# Designing a minibinder against a ribonuclease P protein

This site asked a binder to satisfy a cluster of positive charges while covering a partly nonpolar sheet. The target, the ribonuclease P protein component from a Bacillota bacterium, presented flexible arginines and lysines around strands bearing alanine, valine, isoleucine and tyrosine. All structures and binding effects described here were computed, not measured.

Target sequence: MVKKENRLRRRNDFTRVYKKGKSYANKYLVVYVLPNGRAVDRFGFSVGKRVGKAVTRNRMRRRLREICRLHVGLLTPGYDIVVIPRNPALEVDYDTIKRALRHLFHKAGIFRNNQ

Starting binder, 86 residues: DEEEEEAVIEKLQALKDELVKIAESEEDPEHAKRALKNVYEKAKEIFEEFFRGSGNPEFLEELETLFAIISTQYEVLIDMIEEEEQ

The predicted pose of the binder on its target:
């Protein structure tokens, strides 16, 4: 479960990220990344009506939340991050989604370095 | 042709930016949705034309990536407008 302080939940915050954030994509996912001026990262998950019925959408949200929860300490703080699954993501397993999301975190350059 | 491929990528990047500009500037929801759709359809036409015609794997990957971003951005902007209409 992603902690409350690391959750992007307000509609206006999602809108801001879509309009002003940088976007990165692969076969499975699109990620928007926007500096937020805070001490923490916040993760939002946009699983739209086109992904499927409510059960399918909730399962995808749970997968994405778990992957992001595991990365909270590994990413540079101070970003609002919205993760959006593409239709091919519905047909692959958890480990494939995890690799796909890590790939986009690398493309966005938001992994923190060990000092 | 590498110069043509570079120009295609630049054009798709401009269409991506245009989606955001439409969403920021159009106050009439129906005009905004129509304009967004027109931009998306132009990007789709370019994608389909050049995806079939190139043997350059690096260009095809860039093309697919950029079109995935455009398609996703179109969908989220349409959803945003429709939610605001309530």
């Amino acid at each position: 479960m992603v902690k409350k302080e690391n959750r992007l939940r307000r509609r206006n915050d999602f809108t801001r990220v879509y309009k002003k954030g940088k976007s990165y994509a692969n076969k499975y996912l699109v990620v928007y990344v926007l500096p937020n001026g805070r001490a923490v990262d916040r993760f939002g998950f946009s699983v739209g009506k086109r992904v499927g019925k409510a059960v399918t959408r909730n399962r995808m949200r749970r997968r994405l939340r778990e992957i992001c929860r595991l990365h909270v300490g590994l990413l540079t703080p101070g970003y609002d991050i919205v993760v959006i699954p593409r239709n091919p993501a519905l047909e692959v397993d958890y480990d494939t989604i995890k690799r796909a999301l890590r790939h986009l975190f690398h493309k966005a350059g938001i992994f923190r370095n060990n000092q | 042709d590498e110069e043509e491929e570079e120009a295609v990528i630049e054009k798709l990047q401009a269409l991506k930016d245009e989606l955001v500009k439409i969403a920021e500037s159009e106050e009439d929801p129906e005009h905004a949705k129509r304009a967004l759709k027109n931009v998306y359809e132009k990007a789709k036409e370019i994608f389909e034309e050049f995806f079939r015609g190139s043997g350059n794997p690096e260009f095809l990957e860039e093309l697919e990536t950029l079109f995935a971003i455009i398609s996703t951005q179109y969908e989220v902007l349409i959803d945003m407008i429709e939610e605001e209409e309530q």

The binder's third helix supplied most of the starting interface. Its Thr65, Ile69 and Thr72 lay against the target's strands, while Glu75 paired with target Arg50, and Glu83 and Glu84 with target Arg11. From the first helix, Val20 and Glu24 rested on target Lys19. Each step applied script-chosen swaps to the template, meaning the best binder so far.

1. In this model, A68W/I69W appeared to leave the binder worse at binding. Ala68 had rested on target Arg86, and Ile69 on target Ser23 and Ala25. The binder now sat differently, with Trp68 grazing target Asn87 and Trp69 against target Tyr18. Two adjacent indoles were probably too bulky for the original fit, and the template stayed unchanged.

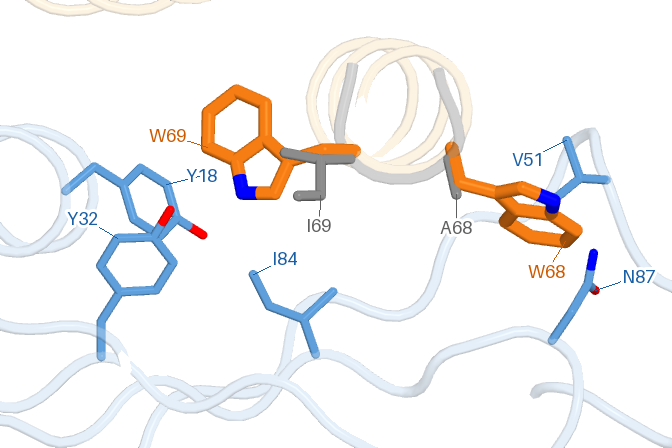
A68W/I69W near target Tyr18, Tyr32 and Asn87, with the old binder laid onto the new pose (old side chains gray, new orange, target blue). These views use one predicted model apiece and draw its polar contacts as dashes; a bond that most other predictions lack is treated as absent in the text.

2. T65S/E75Y left predicted affinity about level and was not kept. Binder Ser65 only brushed target Ala25, where threonine had packed. Tyr75 still lay against target Arg50 but could not form glutamate's salt bridge, and binder Glu83 lost its bridge to target Arg11. An aromatic ring beside arginine may have offered some compensation.

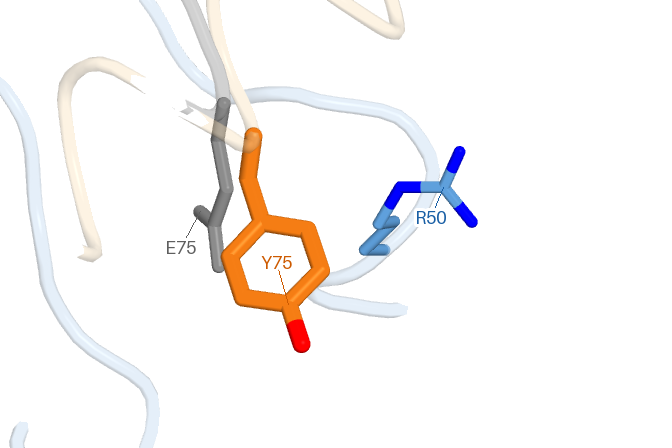
E75Y beside target Arg50.

3. Per the model, E83D/E84Q probably left recognition of the target intact. Shortening one acid and neutralizing the other removed both salt bridges from the end of the third helix to target Arg11, and binder Glu75 lost its bridge to target Arg50. The contacts did not explain why this cost so little. The template stood.

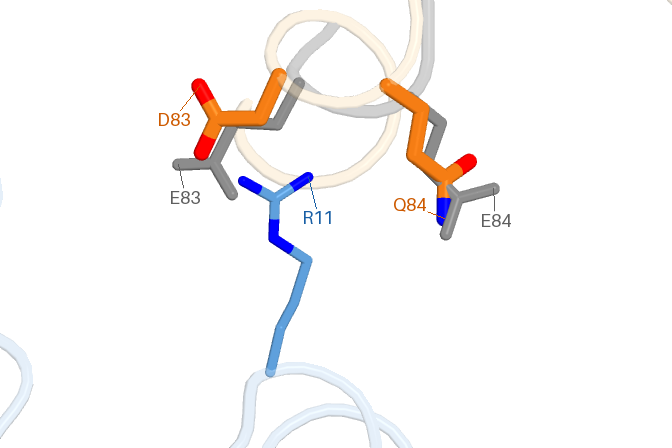
E83D/E84Q beside target Arg11.

4. With K16N/A68S/M80L/E84D applied, predicted binding was reduced. Binder Asn16 lost lysine's faint contact with target Ser23, while Ser68 added a hydrogen bond to target Arg86. Leu80 packed against target Arg11 and Tyr18, giving up methionine's contact with target Thr15 and a backbone hydrogen bond to Arg11. Binder Asp84 kept the salt bridge. No single swap could be blamed, and all were dropped.

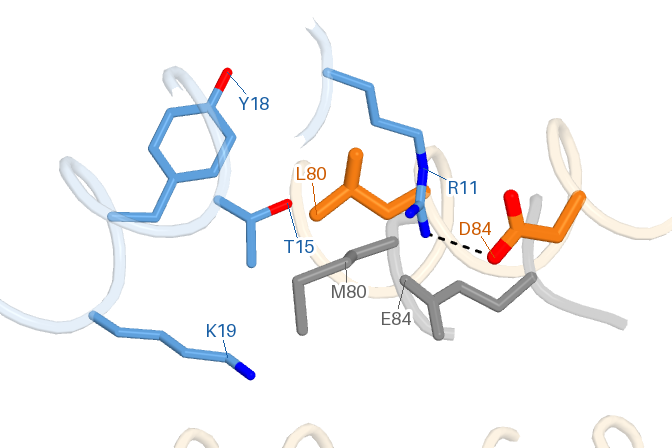
M80L/E84D near target Arg11, Thr15 and Tyr18.

5. The T72I/E75D variant was predicted to engage the target less strongly than the template did. Binder Ile72 covered target Val30 and Ile84 as threonine had, and Asp75 still paired with target Arg50. The unchanged partners left the decline unexplained, though a larger side chain against the sheet or a shorter acid might have strained the fit.

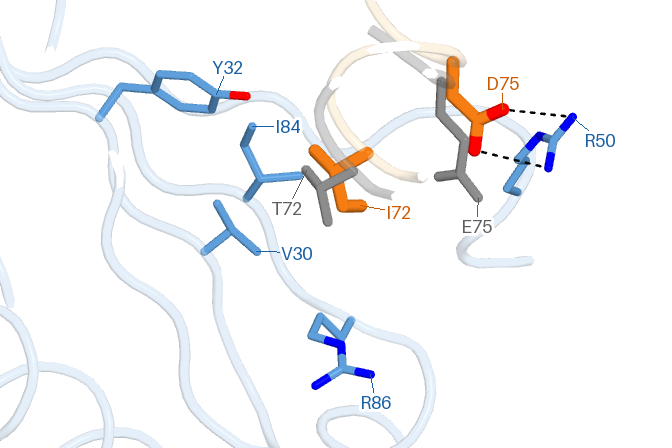
T72I/E75D near target Val30, Arg50 and Ile84.

6. For A68E/E83D, the prediction was far worse binding. No reliable placement emerged for the binder, whose Ala68 had touched target Arg86 and whose Glu83 had paired with target Arg11. Since E83D had been tolerated in step 3, suspicion fell on Glu68, which may have lacked room despite the attractive charge nearby.

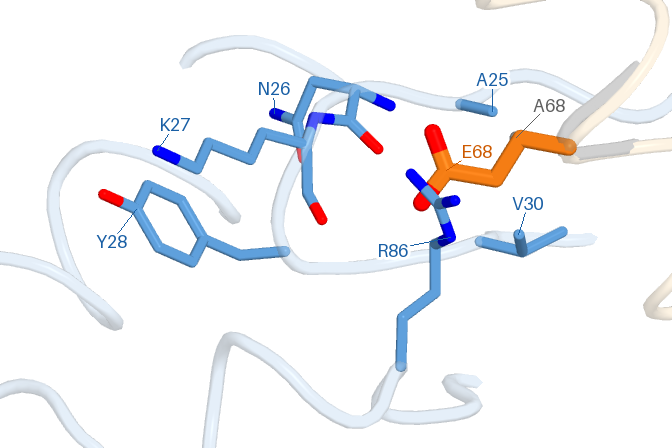
A68E laid onto the template's pose, near target Ala25, Val30 and Arg86.

7. In this model, T72S/E83M appeared to make binding much weaker, and the complex became uncertain. Serine lacked the methyl group that binder Thr72 could offer target Val30 and Ile84, and methionine could not replace the charge of Glu83 at target Arg11. That salt bridge had seemed dispensable in step 3, so lost packing was the likelier cause.

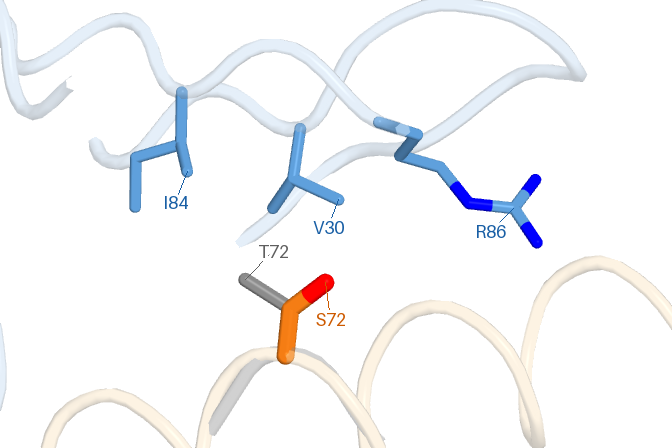
T72S laid onto the template's pose, near target Val30, Ile84 and Arg86.

8. T65A/D79E raised predicted affinity and became the template. Binder Asp79 had made no lasting contact, but Glu79, one methylene longer, reached target Gly48 and hydrogen-bonded to the backbone of target Lys49. Ala65 retained little of threonine's contact with target Ala25. Elsewhere, binder Val76 gained target Ile84, while Met80 left target Thr15. The acid's added reach plausibly drove the gain, although neither swap was tested alone.

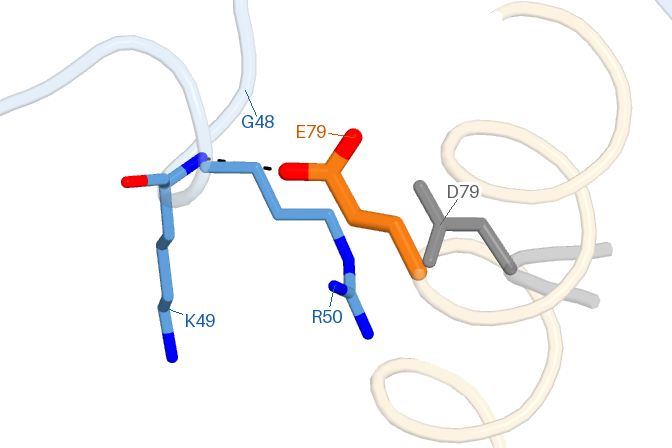
D79E beside target Gly48, Lys49 and Arg50.

9. Per the model, K16Y/E79F probably impaired recognition. Binder Tyr16 turned a faint contact with target Ser23 into a hydrogen bond, but Phe79 lost glutamate's hold on target Gly48 and Lys49. Binder Val20 and Glu24 also left target Lys19, while Met80 picked up target Thr15 and Lys19. A phenyl ring's inability to replace the backbone hydrogen bond may have outweighed the gains.

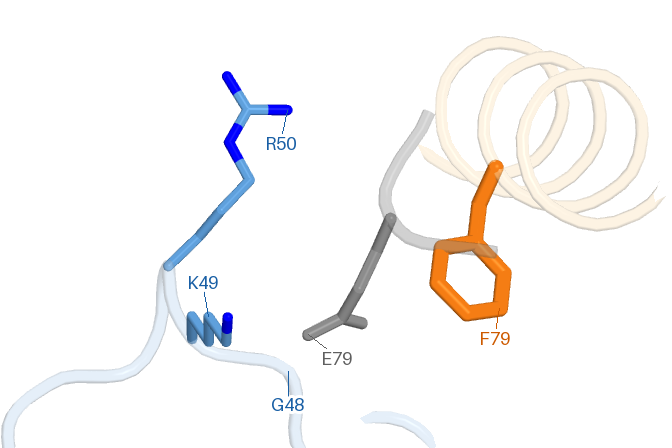
E79F near target Gly48, Lys49 and Arg50.

10. With I69L/E75L applied, binding was expected to weaken. Binder Leu69 kept isoleucine's contacts with target Ser23, Tyr24 and Ala25 and added target Val30. Leu75 lay against target Arg50 as glutamate had. Broader packing thus did not ensure improvement, perhaps because leucine's branching suited the sheet less well, or because an acid had been removed beside a basic surface.

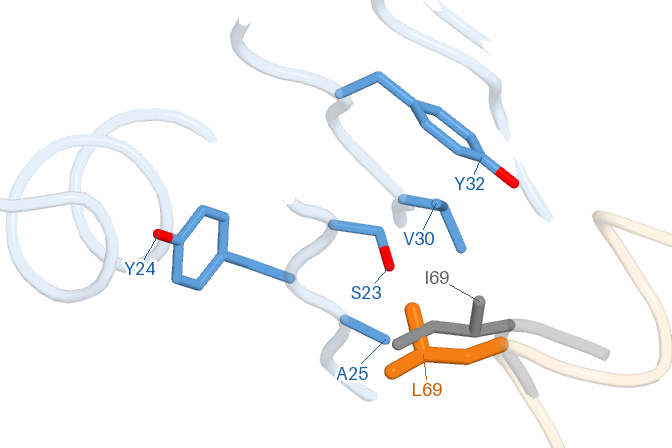
I69L near target Ser23, Tyr24, Ala25 and Val30.

11. The I69V/E84D variant engaged the target more strongly in the model, and it replaced the template. Binder Val69 kept only target Ser23 of isoleucine's three partners, and Asp84 preserved the salt bridge to target Arg11 with less packing. Binder Gln73 gained contact with target Tyr18. Trimming position 69 while keeping a nonpolar, beta-branched shape may have let the helix settle better, but its share was not isolated.

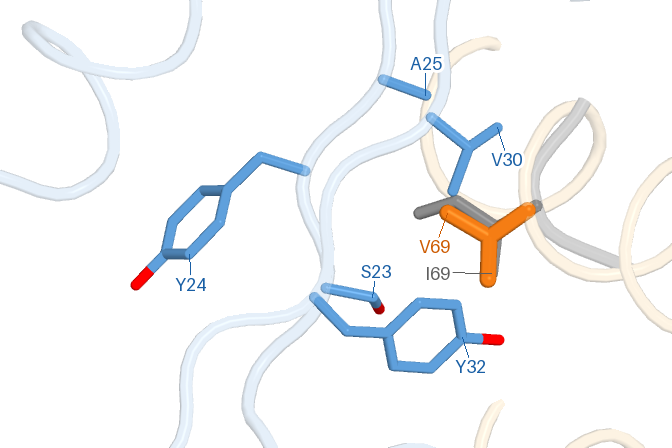
I69V near target Ser23, Tyr24 and Ala25.

12. The computed verdict on A65T/A68G was far worse binding. Binder Thr65 regained packing with target Ala25, but Gly68 only skimmed target Val30 and Arg86, where alanine had rested on the arginine. Binder Glu79 also lost a hydrogen bond to the backbone of target Arg50. Because Thr65 had been present at the start, glycine seemed the larger liability, removing a methyl group and possibly loosening the helix.

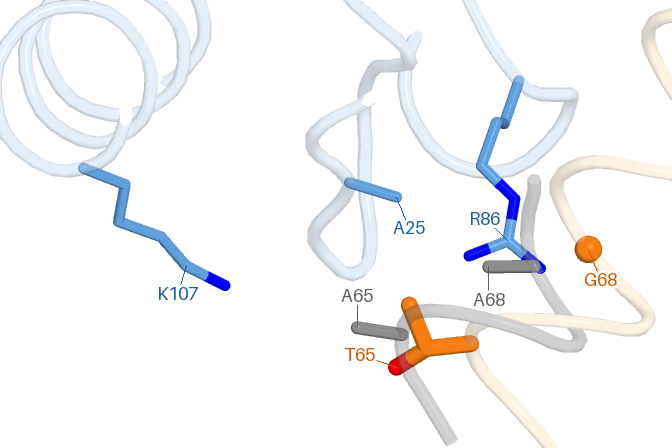
A65T/A68G near target Ala25, Arg86 and Lys107.

13. In this model, E24K/A68Q/S71Q/E75D appeared to leave the binder far worse at binding, with no dependable docking arrangement. Binder Lys24 reversed a charge that had paired with target Lys19, and Gln68 enlarged the alanine beside target Arg86. Binder Ser71 had lacked a regular partner, and Glu75 had only grazed target Arg50. Repulsion and crowding were both plausible causes.

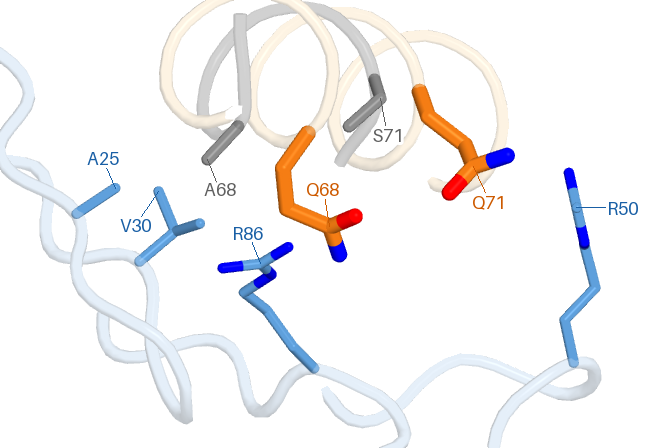
A68Q/S71Q near target Ala25, Arg50 and Arg86.

14. V20F/Q86S left computed affinity essentially flat and was not adopted. On the first helix, Phe20 met target Tyr18 and Lys19 just as valine had, suggesting room for a ring but little benefit from one. At the binder's tail, Ser86 gave up only a glancing contact with target Lys49.

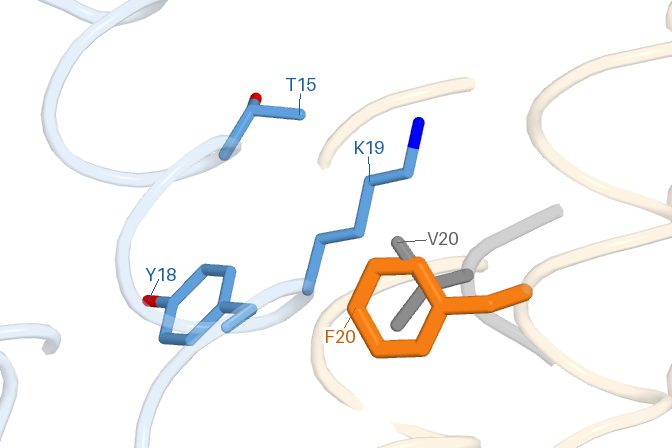
V20F near target Thr15, Tyr18 and Lys19.

15. Per the model, A68K/Q73F probably impaired recognition severely, and the binder could not be placed with confidence. Binder Gln73 had lain against target Tyr18 and hydrogen-bonded to target Tyr32, a bond phenylalanine could not make. Lys68 put a long, positive side chain where alanine had met target Arg86. Either change might have disrupted the interface.

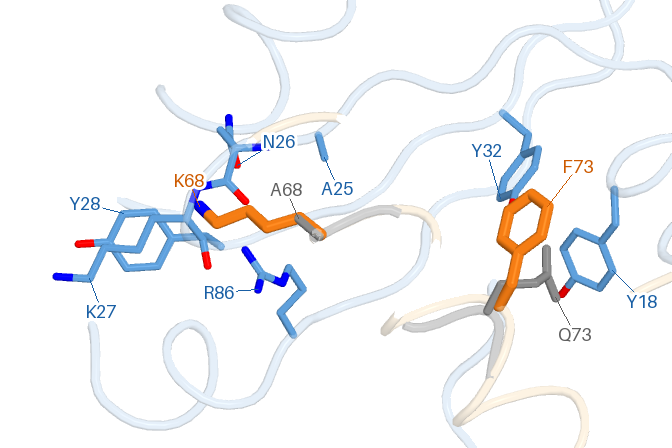
A68K/Q73F laid onto the template's pose, near target Tyr18, Tyr32 and Arg86.

16. With E24I/V69F/E79R/E83M applied, predicted binding fell sharply, leaving no trustworthy complex. Binder Glu24 had paired with target Lys19, and Glu79 had held both the backbone of target Lys49 and Arg50 and the charge of Arg50. Binder Glu83 had been unpartnered in this template. Removing three acids and adding arginine likely disfavored the basic site, while Phe69 may have crowded valine's spot at target Ser23.

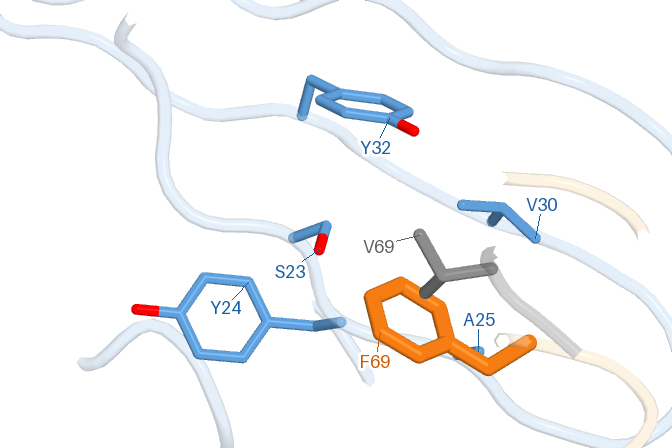
V69F near target Ser23, Ala25, Val30 and Tyr32.

17. The K16E/V69T/E75D/E79Q variant was predicted to engage far less strongly than the template, and its position was unresolved. Binder Lys16 and Glu75 had made only marginal contacts. Thr69 brought a hydroxyl to valine's site at target Ser23, and Gln79 removed the charge paired with target Arg50. Both roughly preserved shape, hinting that polarity and charge mattered, though four swaps obscured the cause.

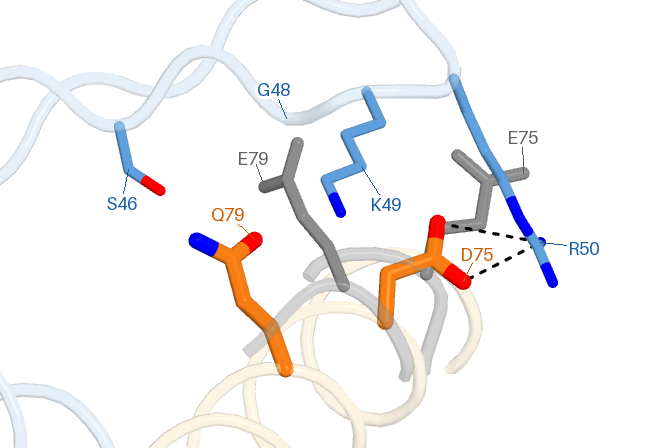
E75D/E79Q near target Gly48, Lys49 and Arg50.

18. For E24D/V69F/E75Y/E83D, the modelled outcome was far worse, again without a credible bound arrangement. Binder Asp24 shortened the acid serving target Lys19, and Phe69 replaced the compact valine at target Ser23. Binder Glu75 and Glu83 had made little or no contact, and their swaps had been tolerated in steps 2 and 3. Bulk at 69 or lost reach at 24 therefore seemed likelier culprits.

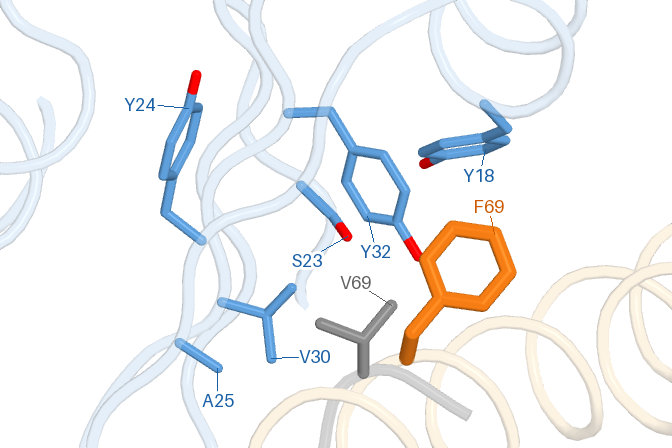
V69F near target Tyr18, Ser23, Val30 and Tyr32.

19. In this model, K21D/A23Y/G55T/I81V appeared to improve binding, and all four swaps were kept. Two previously unengaged first-helix positions found partners: Asp21 formed a salt bridge with target Lys19, and Tyr23 hydrogen-bonded to target Arg11. Binder Glu24 stopped packing against that lysine but kept its salt bridge. Binder positions 55, in a loop, and 81, in the third helix, remained without stable target contacts. The new polar bonds offered the simplest explanation, although no swap was isolated.

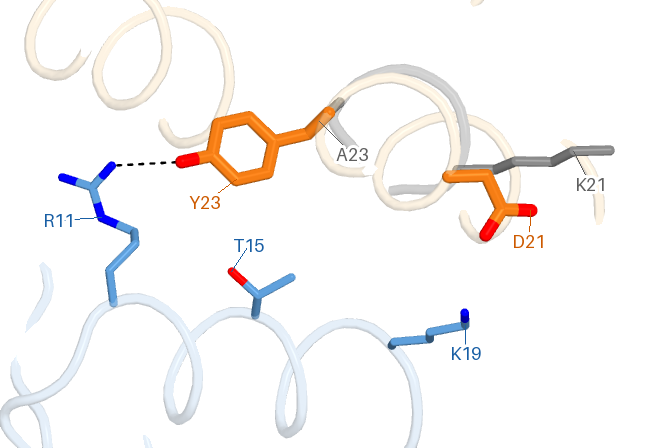
K21D/A23Y near target Arg11, Thr15 and Lys19.

The best design came from step 19 and carried K21D/A23Y/G55T/T65A/I69V/D79E/I81V/E84D. It was predicted to bind far better than the start, with a confidently modelled interface.

Final binder: DEEEEEAVIEKLQALKDELVDIYESEEDPEHAKRALKNVYEKAKEIFEEFFRGSTNPEFLEELEALFAVISTQYEVLIEMVEEDEQ

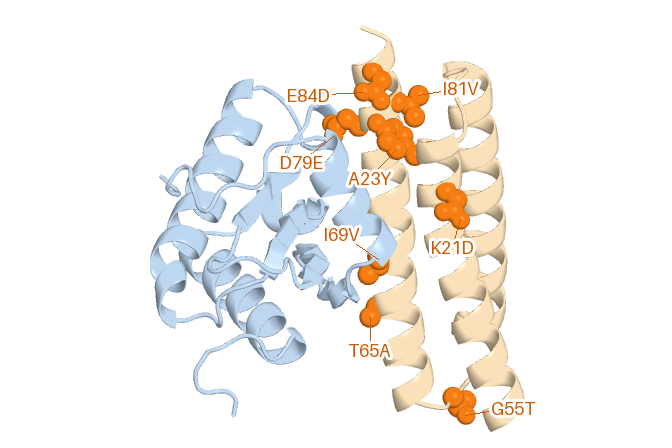
The final complex, with the target pale blue, the binder pale orange and side chains that differ from the start as orange spheres.

For this target, the predictions favored a compact core on the binder's third helix: Val69 against target Ser23, Thr72 against target Val30 and Ile84, and Gln73 bonded to target Tyr32. Nonpolar Val76 and Met80, with first-helix Val20, covered target Tyr18. Alanine looked safest at binder position 68, since every variant replacing it fared worse, though always alongside other swaps.

Around that core, the predictions favored acids able to reach the basic rim. Binder Glu79 served the target's Gly48 to Arg50 stretch, Asp21 and Glu24 paired with target Lys19, and Glu83 and Asp84 joined hydrogen-bonding Tyr23 at target Arg11, although those last two acids seemed more negotiable. The computed results argued against aromatic bulk at binder position 69, resizing Ala68 or Thr72, losing the polar group at 73, and neutralizing or reversing the charge at 24 or 79.